The binder covered a patch of bacterial arsenate reductase made of loops and neighbouring helices. Arginines gave much of this surface a positive charge, with small polar side chains and a little hydrocarbon between them.

Target sequence: MTDRLYGIKNCDTVKKARKWLEAKGQQVTFVDFREQELSQDTLKAWVERIGWEAVLNKRSTSFRALDDADKQDIDSAKAISLMLANPTLIKRPVLTRGQDVMTGFKEADYQAWFGL

Starting binder sequence: QYNLSEREVREVLREIRRELPGVEIREDVDDRVYDALYRWFKRNILPEIRRRLGLRRGEKPRESEAEIIEENWESFVRRVLQ

Structure prediction before any mutation:
Amino acid sequence: MTDRLYGIKNCDTVKKARKWLEAKGQQVTFVDFREQELSQDTLKAWVERIGWEAVLNKRSTSFRALDDADKQDIDSAKAISLMLANPTLIKRPVLTRGQDVMTGFKEADYQAWFGL
Amino acid sequence: QYNLSEREVREVLREIRRELPGVEIREDVDDRVYDALYRWFKRNILPEIRRRLGLRRGEKPRESEAEIIEENWESFVRRVLQ
């Protein structure tokens, strides 16, 4: 099973995660959201696995710029629709191994993920 | 990328503390902290970023421009909350 790291190459948090992975000798396949379009099925699988609240970045400027109606009564279907229309709304990075998924970068979480 | 000096960071923190007295100003403690940070960012940083991008007042950014704004927002939050 290959670990995949999704994000935007120039994002500071993604850079931190990649530097940590390199320093710890962990091999991952990097997938840039702008170079490879994220499929609806992949996004649905993430949301099903960890819930939309763990995937949708409500703190982002793109979320804060949405109309009030778009920000109300969010569920899995609505969150997926928003993120497909605007990938900037997806928390970064996303780390996967098979069906296992987590978002964001915290060293403790990455240490546990890689058994370090 | 927009960068704040140490003095500017202290000024941001002082304003946030005034707005949210008694609230701990730390990462992932209270969503009101992020709301206050965004108000400061929107007032003091966002206009400059939009100017650098060539956006007119009220113009909706394209996806690439929205990503640049997001990157600056994330950097600002990280800088202030360390």

The binder met this patch mainly with its second and third helices. Its Asp28, Asp31 and Asp35 formed salt bridges along the target's Arg59, Arg64 and Lys106, while its Glu67 and Glu74 paired with the target's Arg92. Its Tyr38, Ile69 and Trp73 gathered around the target's Thr61.

All structures and binding outcomes here are predictions, with no affinity measurements behind them. Each mutant was made from the best design so far and compared with it.

## Trp73 to Gln

Changing Trp73 to Gln, in the binder's third helix, sent computed binding sharply down. The tryptophan had rested against the target's Thr61 and hydrogen-bonded to the backbone of its Arg59. Glutamine kept that bond and added hydrogen bonding to Thr61, but these polar contacts apparently could not replace a broad aromatic face.

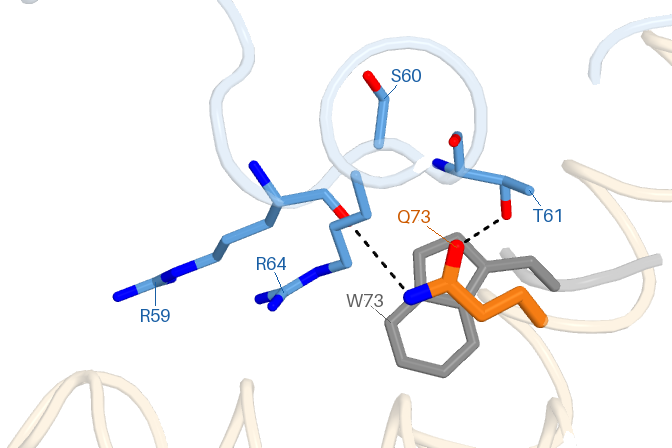
Binder Trp73 to Gln, with the old side chain in gray, the new one in orange, and target Arg59, Ser60, Thr61 and Arg64 in blue. Here and below, any dashes link polar atoms that lie close in one sampled model; the text follows the consensus of the predictions, so the two can differ.

## Glu74 to Arg

The mutation Glu74 to Arg, next along the helix, brought a predicted loss. A salt bridge with the target's Arg92 gave way to a hydrogen bond with its Thr13. Reversing the charge probably put repulsion where there had been attraction.

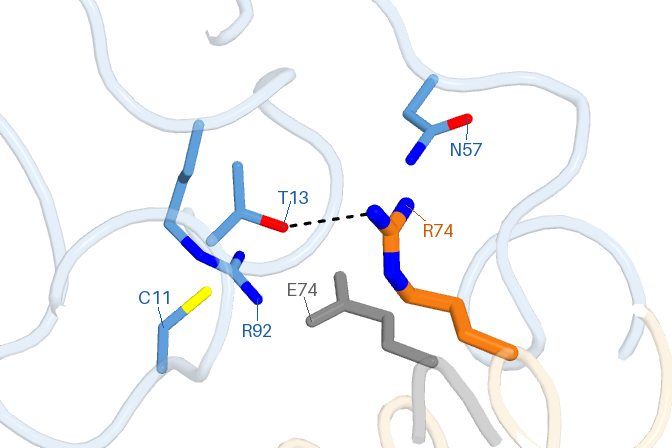
Binder Glu74 to Arg, beside target Cys11, Thr13 and Arg92.

## Asp31 to Glu and Glu70 to Asp

With Asp31 to Glu and Glu70 to Asp, computed binding went up. In the second helix, Glu31 preserved the salt bridge to the target's Arg59. In the third, the shorter Asp70 stopped leaning on the target's Ser60 and Thr88 and extended its hydrogen bonding from Thr61 to Ser62. The binder's Glu67 also switched partners, from the target's Arg92 to Arg34.

A short carboxylate may suit the hydroxyls and backbone of this stretch, although neither mutation was tested alone. Both were carried forward.

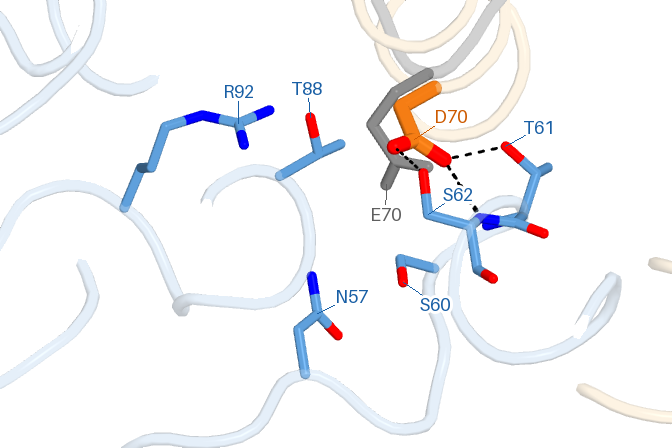
Binder Glu70 to Asp, among target Ser60, Thr61, Ser62, Thr88 and Arg92.

## Tyr38 to Phe and Ala66 to Ile

Combining Tyr38 to Phe with Ala66 to Ile produced a large predicted loss. Phe38, in the second helix, still lay against the target's Thr61 and Arg64 and also reached Ala65. In the third helix, Ala66 had only grazed the target's Thr61 and Ser62, whereas isoleucine pressed on Thr88. The binder's Asp28 lost its salt bridge to the target's Lys106. Either the missing hydroxyl or the added bulk could have been responsible.

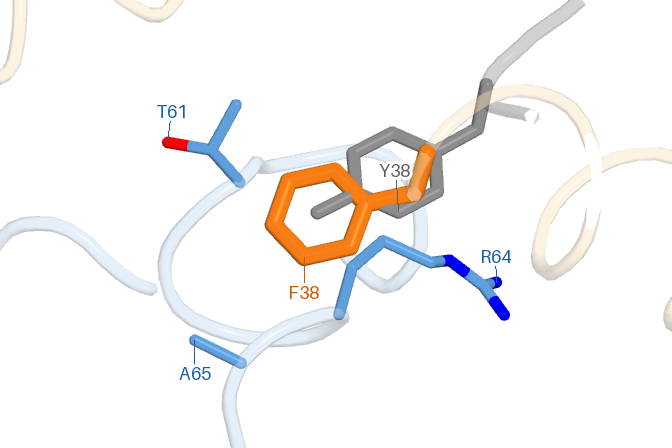
Binder Tyr38 to Phe, near target Thr61, Arg64 and Ala65.

## Glu67 to Met and Trp73 to Thr

Computed binding went down for the mutant carrying Glu67 to Met and Trp73 to Thr. Methionine stayed against the target's Ile8 but could not form the salt bridge to Arg34, and threonine made no lasting contact where the tryptophan had covered the target's Ser60 and Thr61. The binder shifted, and its Asp28 and Asp35 lost their salt bridges, suggesting that the replaced residues had helped to position it.

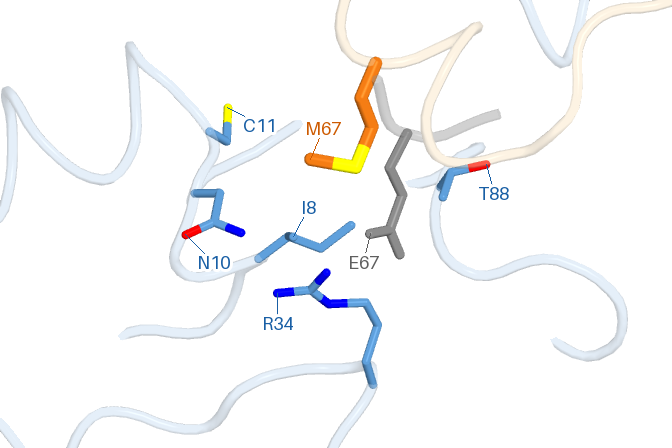
Binder Glu67 to Met, with target Ile8, Arg34 and Thr88.

## Tyr38 to Phe and Ser64 to Glu

Pairing Tyr38 to Phe with Ser64 to Glu gave a predicted loss. The ring remained against the target's Thr61 and Arg64, while binder position 64, in the third helix, had no stable contact before or after. Elsewhere, the binder's Phe41 left the target's Thr61 and its Glu71 parted from the target's Arg92. Contacts at the mutated positions did not explain the decline.

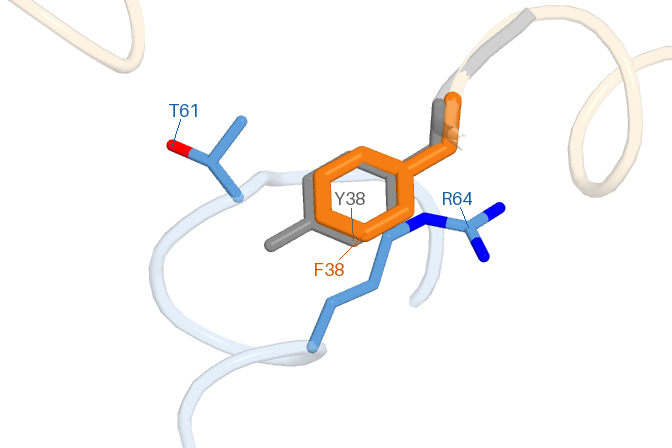
Binder Tyr38 to Phe, beside target Thr61 and Arg64.

## Glu63 to Gln and Ser64 to Glu

The mutations Glu63 to Gln and Ser64 to Glu left computed binding essentially unchanged, and were not kept. Binder position 63 only brushed the target near Pro87 in either form, and Glu64 again found no partner. The binder's Glu67 and Glu71 lost salt bridges without evident net cost. Since Glu64 was tolerated here, Phe38 seemed the likelier cause of the previous mutant's decline.

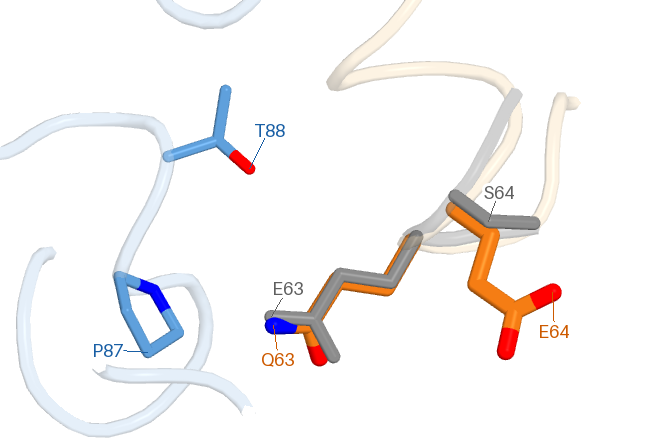
Binder Glu63 to Gln and Ser64 to Glu, with target Pro87 and Thr88.

## Glu71 to Leu

A predicted gain followed from Glu71 to Leu, in the third helix. The glutamate had formed a salt bridge with the target's Arg92 and a hydrogen bond to the backbone of Asp12, but it also sat near Asp12's negative charge. Leucine nestled against the target's Asn10 and Cys11, and the binder's Ser75 gained a hydrogen bond to Asp12.

Relief of repulsion, together with nonpolar contact, probably outweighed the lost polar bonds. Leu71 joined the best design so far.

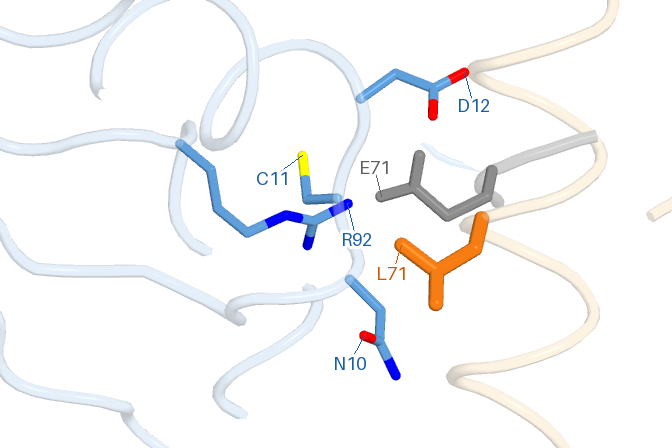
Binder Glu71 to Leu, near target Asn10, Cys11, Asp12 and Arg92.

## Tyr34 to Leu

Mutating Tyr34 to Leu, in the second helix, drove computed binding steeply down. The tyrosine had lain along the target's Arg59, whereas leucine met Arg64 in a shifted complex. The binder's Asp28 and Glu31 both lost their salt bridges to Arg59, and new bridges elsewhere did not compensate. An aromatic ring can support an arginine's flat charged end, and this one may have held Arg59 in place for those acids.

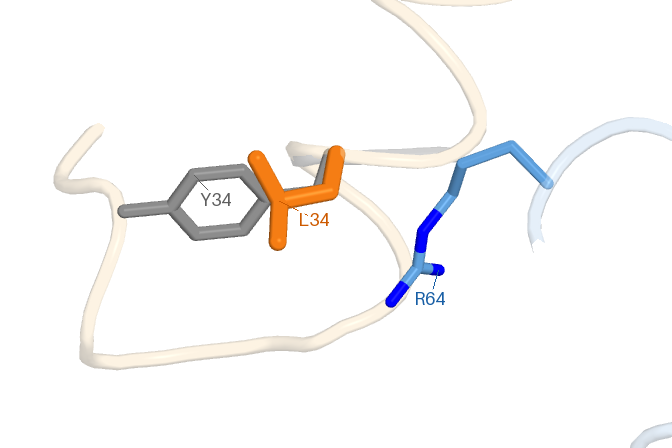
Binder Tyr34 to Leu, with the old binder laid onto the new pose, beside target Arg64.

## Leu71 to Glu and Glu74 to Gln

The mutant with Leu71 to Glu and Glu74 to Gln suffered a large predicted loss. Glu71 touched the target's Cys11 but no longer Asn10, and the neutral Gln74 gave up the salt bridge to Arg92, merely skimming Thr13. The binder's Glu67 moved from the target's Arg34 to Arg92. The loss exceeded the earlier gain from Leu71, suggesting that neutralizing position 74 added to the cost.

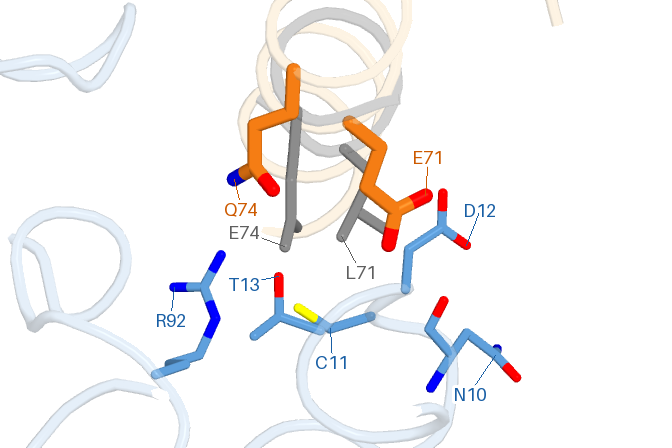
Binder Leu71 to Glu and Glu74 to Gln, with target Asn10, Cys11, Thr13 and Arg92.

## Tyr38 to Lys and Glu63 to Gly

Computed binding fell far with Tyr38 to Lys and Glu63 to Gly. The binder could no longer be placed reliably on the target, so its new contacts were unknown. Lysine would bring a positive charge to where the ring had met the target's Thr61 and Arg64, and glycine could loosen the third helix, but both explanations remained conjecture.

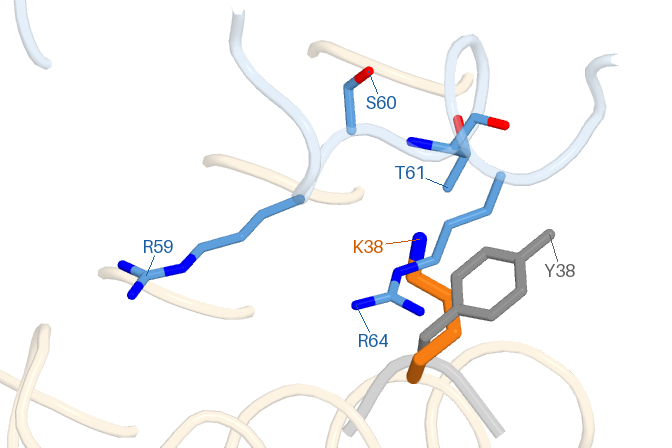
Binder Tyr38 to Lys, with target Arg59, Thr61 and Arg64.

## Glu67 to Arg and Ser75 to Phe

Together, Glu67 to Arg and Ser75 to Phe caused a heavy predicted loss. Arg67 lay against the target's Ile8, Arg34 and Thr88, placing a positive charge beside the glutamate's former salt-bridge partner. Phe75 could not keep the serine's hydrogen bond to the target's Asp12, and the binder's Asp70 lost a salt bridge to the target's Arg92. Both mutations plausibly spoiled a polar match.

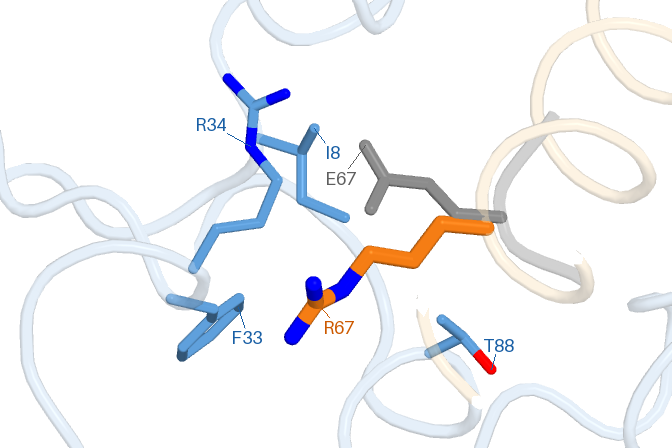
Binder Glu67 to Arg, among target Ile8, Phe33, Arg34 and Thr88.

## Glu74 to Gln and Ser75 to Ala

Introducing Glu74 to Gln and Ser75 to Ala took computed binding down by a wide margin. These changes removed the salt bridge to the target's Arg92 and the hydrogen bond to its Asp12, leaving only glancing contacts. The binder's Arg78 paired with Asp12, but its Glu67 lost the bridge to the target's Arg34. With little change in side-chain size, the cost probably lay in the missing charge and hydroxyl, in unknown shares.

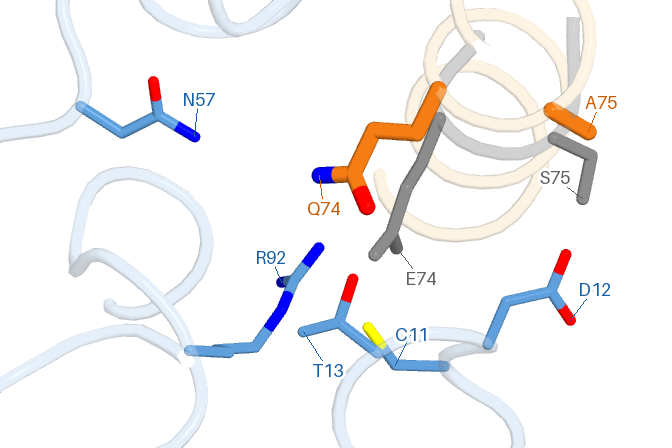
Binder Glu74 to Gln and Ser75 to Ala, near target Cys11, Asp12, Thr13 and Arg92.

## Ala66 to Ile

On its own, Ala66 to Ile yielded a large predicted loss. The branched side chain again met the target's Thr88, and the binder shifted, breaking the salt bridges from its Glu67 to the target's Arg34 and from its Asp28 to the target's Lys106. Alanine's light contact had probably reflected a lack of room. Such crowding could also account for much of the earlier loss when Ile66 accompanied Phe38.

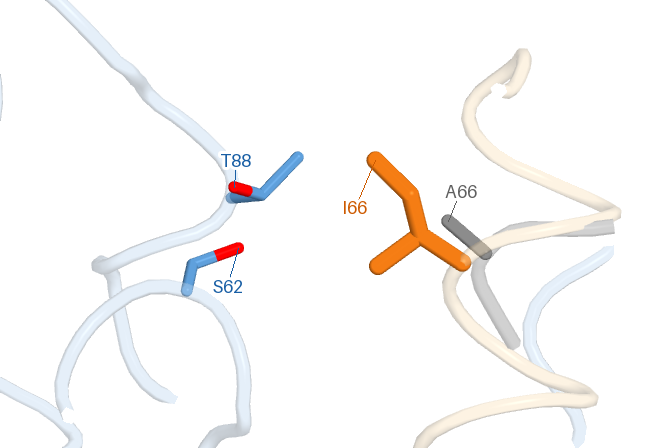
Binder Ala66 to Ile, with the old binder laid onto the new pose, near target Ser62 and Thr88.

## Glu63 to Gln and Trp73 to Tyr

Computed binding went up with Glu63 to Gln and Trp73 to Tyr. Gln63 stayed at the rim, skimming the target's Ala85, Asn86 and Pro87. Tyr73 kept a ring against the target's Thr61, though the tryptophan's contacts with Ser60 and the Arg59 backbone disappeared, and the binder's Asp70 lost hydrogen bonding to Thr61.

The contacts did not explain the gain, nor was either mutation isolated. Still, tyrosine preserved the aromatic face that glutamine and threonine had lacked. Both mutations were carried forward.

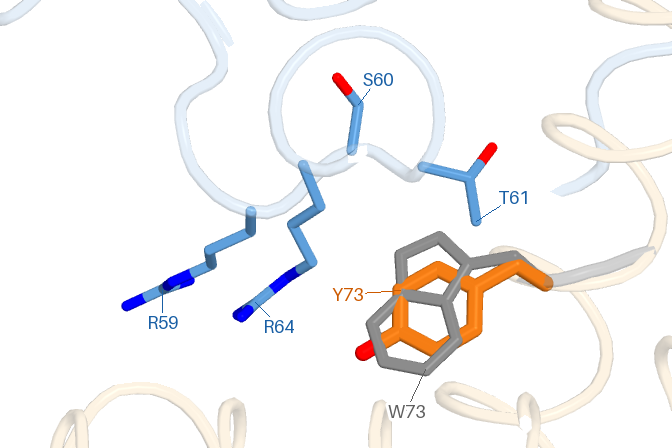
Binder Trp73 to Tyr, beside target Arg59, Ser60 and Thr61.

## Tyr38 to Met and Glu67 to Tyr

A predicted loss came with Tyr38 to Met and Glu67 to Tyr. Methionine maintained contact with the target's Thr61 and Arg64. Tyr67 covered the target's Ile8, Arg34 and Thr88 and reached Pro87, but formed no salt bridge. The wider contact apparently failed to repay the loss of the charge at 67, the ring at 38, or both.

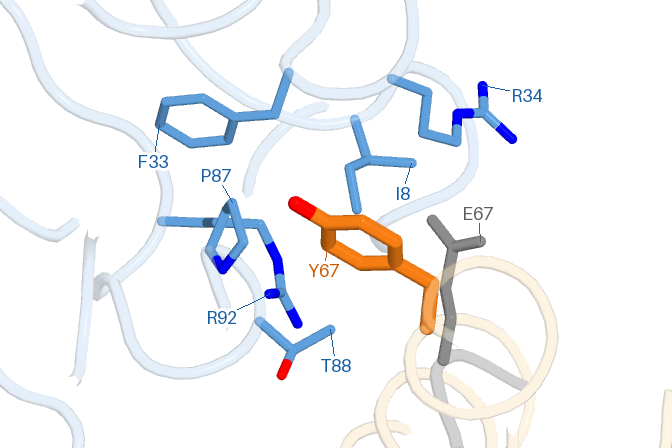
Binder Glu67 to Tyr, among target Ile8, Arg34, Pro87 and Thr88.

## Glu67 to Gln and Leu71 to Met

With Glu67 to Gln and Leu71 to Met, computed binding went down. Glutamine still touched the target's Ile8 and Arg34, but without the salt bridge or the contact with Thr88. Methionine lay against the target's Asn10 and Cys11, where leucine had by then been meeting Ile8 and Cys11. The missing charge was a plausible cause, although methionine may also have fitted less well.

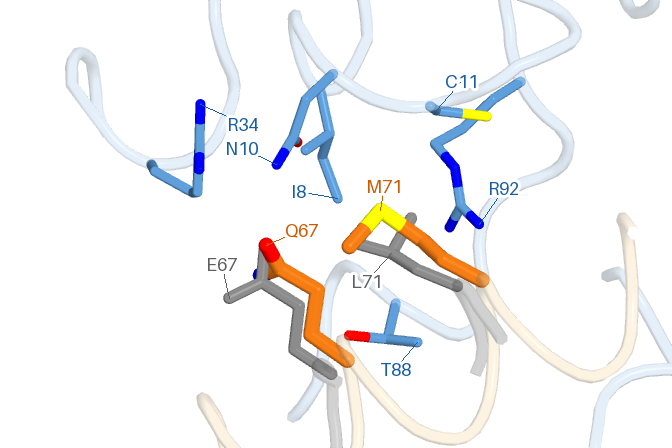
Binder Glu67 to Gln and Leu71 to Met, with target Ile8, Asn10, Cys11, Arg34 and Thr88.

## What the target favored

The best design overall carried Asp31 to Glu, Glu63 to Gln, Glu70 to Asp, Glu71 to Leu and Trp73 to Tyr. Its interface was confidently modelled, and its predicted binding was far stronger than that of the starting design.

Final binder sequence: QYNLSEREVREVLREIRRELPGVEIREDVDERVYDALYRWFKRNILPEIRRRLGLRRGEKPRQSEAEIIDLNYESFVRRVLQ

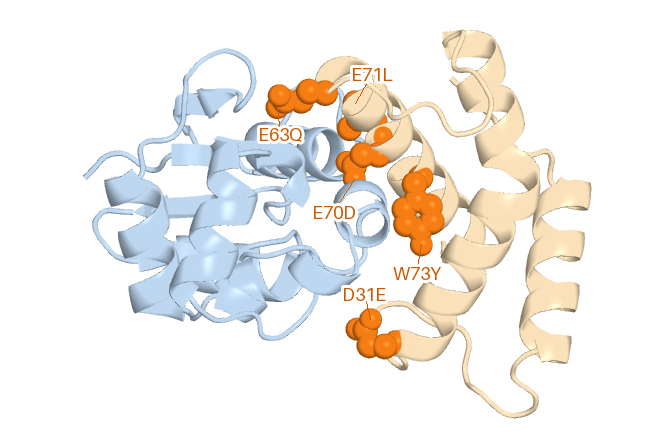
The final complex, with the target in pale blue, the binder in pale orange, and side chains that differ from the start as orange spheres.

The predictions favored acids facing the target's positive charges. The binder's Asp28 and Glu31 met Arg59, with Asp28 also reaching Lys106; its Asp35 met Arg64, its Glu67 met Arg34, and its Asp70 and Glu74 met Arg92. Every mutant lacking the acid at 67 or 74 fared worse, though most carried a second mutation.

Between these charges, the predictions favored rings: the binder's Tyr34 along the target's Arg59, and its Tyr38 and Tyr73, joined by Ile69, around the target's Thr61. Near the target's Cys11 and Asp12, they preferred nonpolar leucine at binder position 71 and a small hydrogen-bonding serine at 75. Binder positions 63 and 64 seemed to contribute little direct contact.

The changes to avoid, on these predictions, were bulk at binder position 66, an acid at 71, neutral or positive side chains at 67 and 74, and non-aromatic replacements at 34, 38 and 73. At 38, even phenylalanine appeared a poorer choice than tyrosine.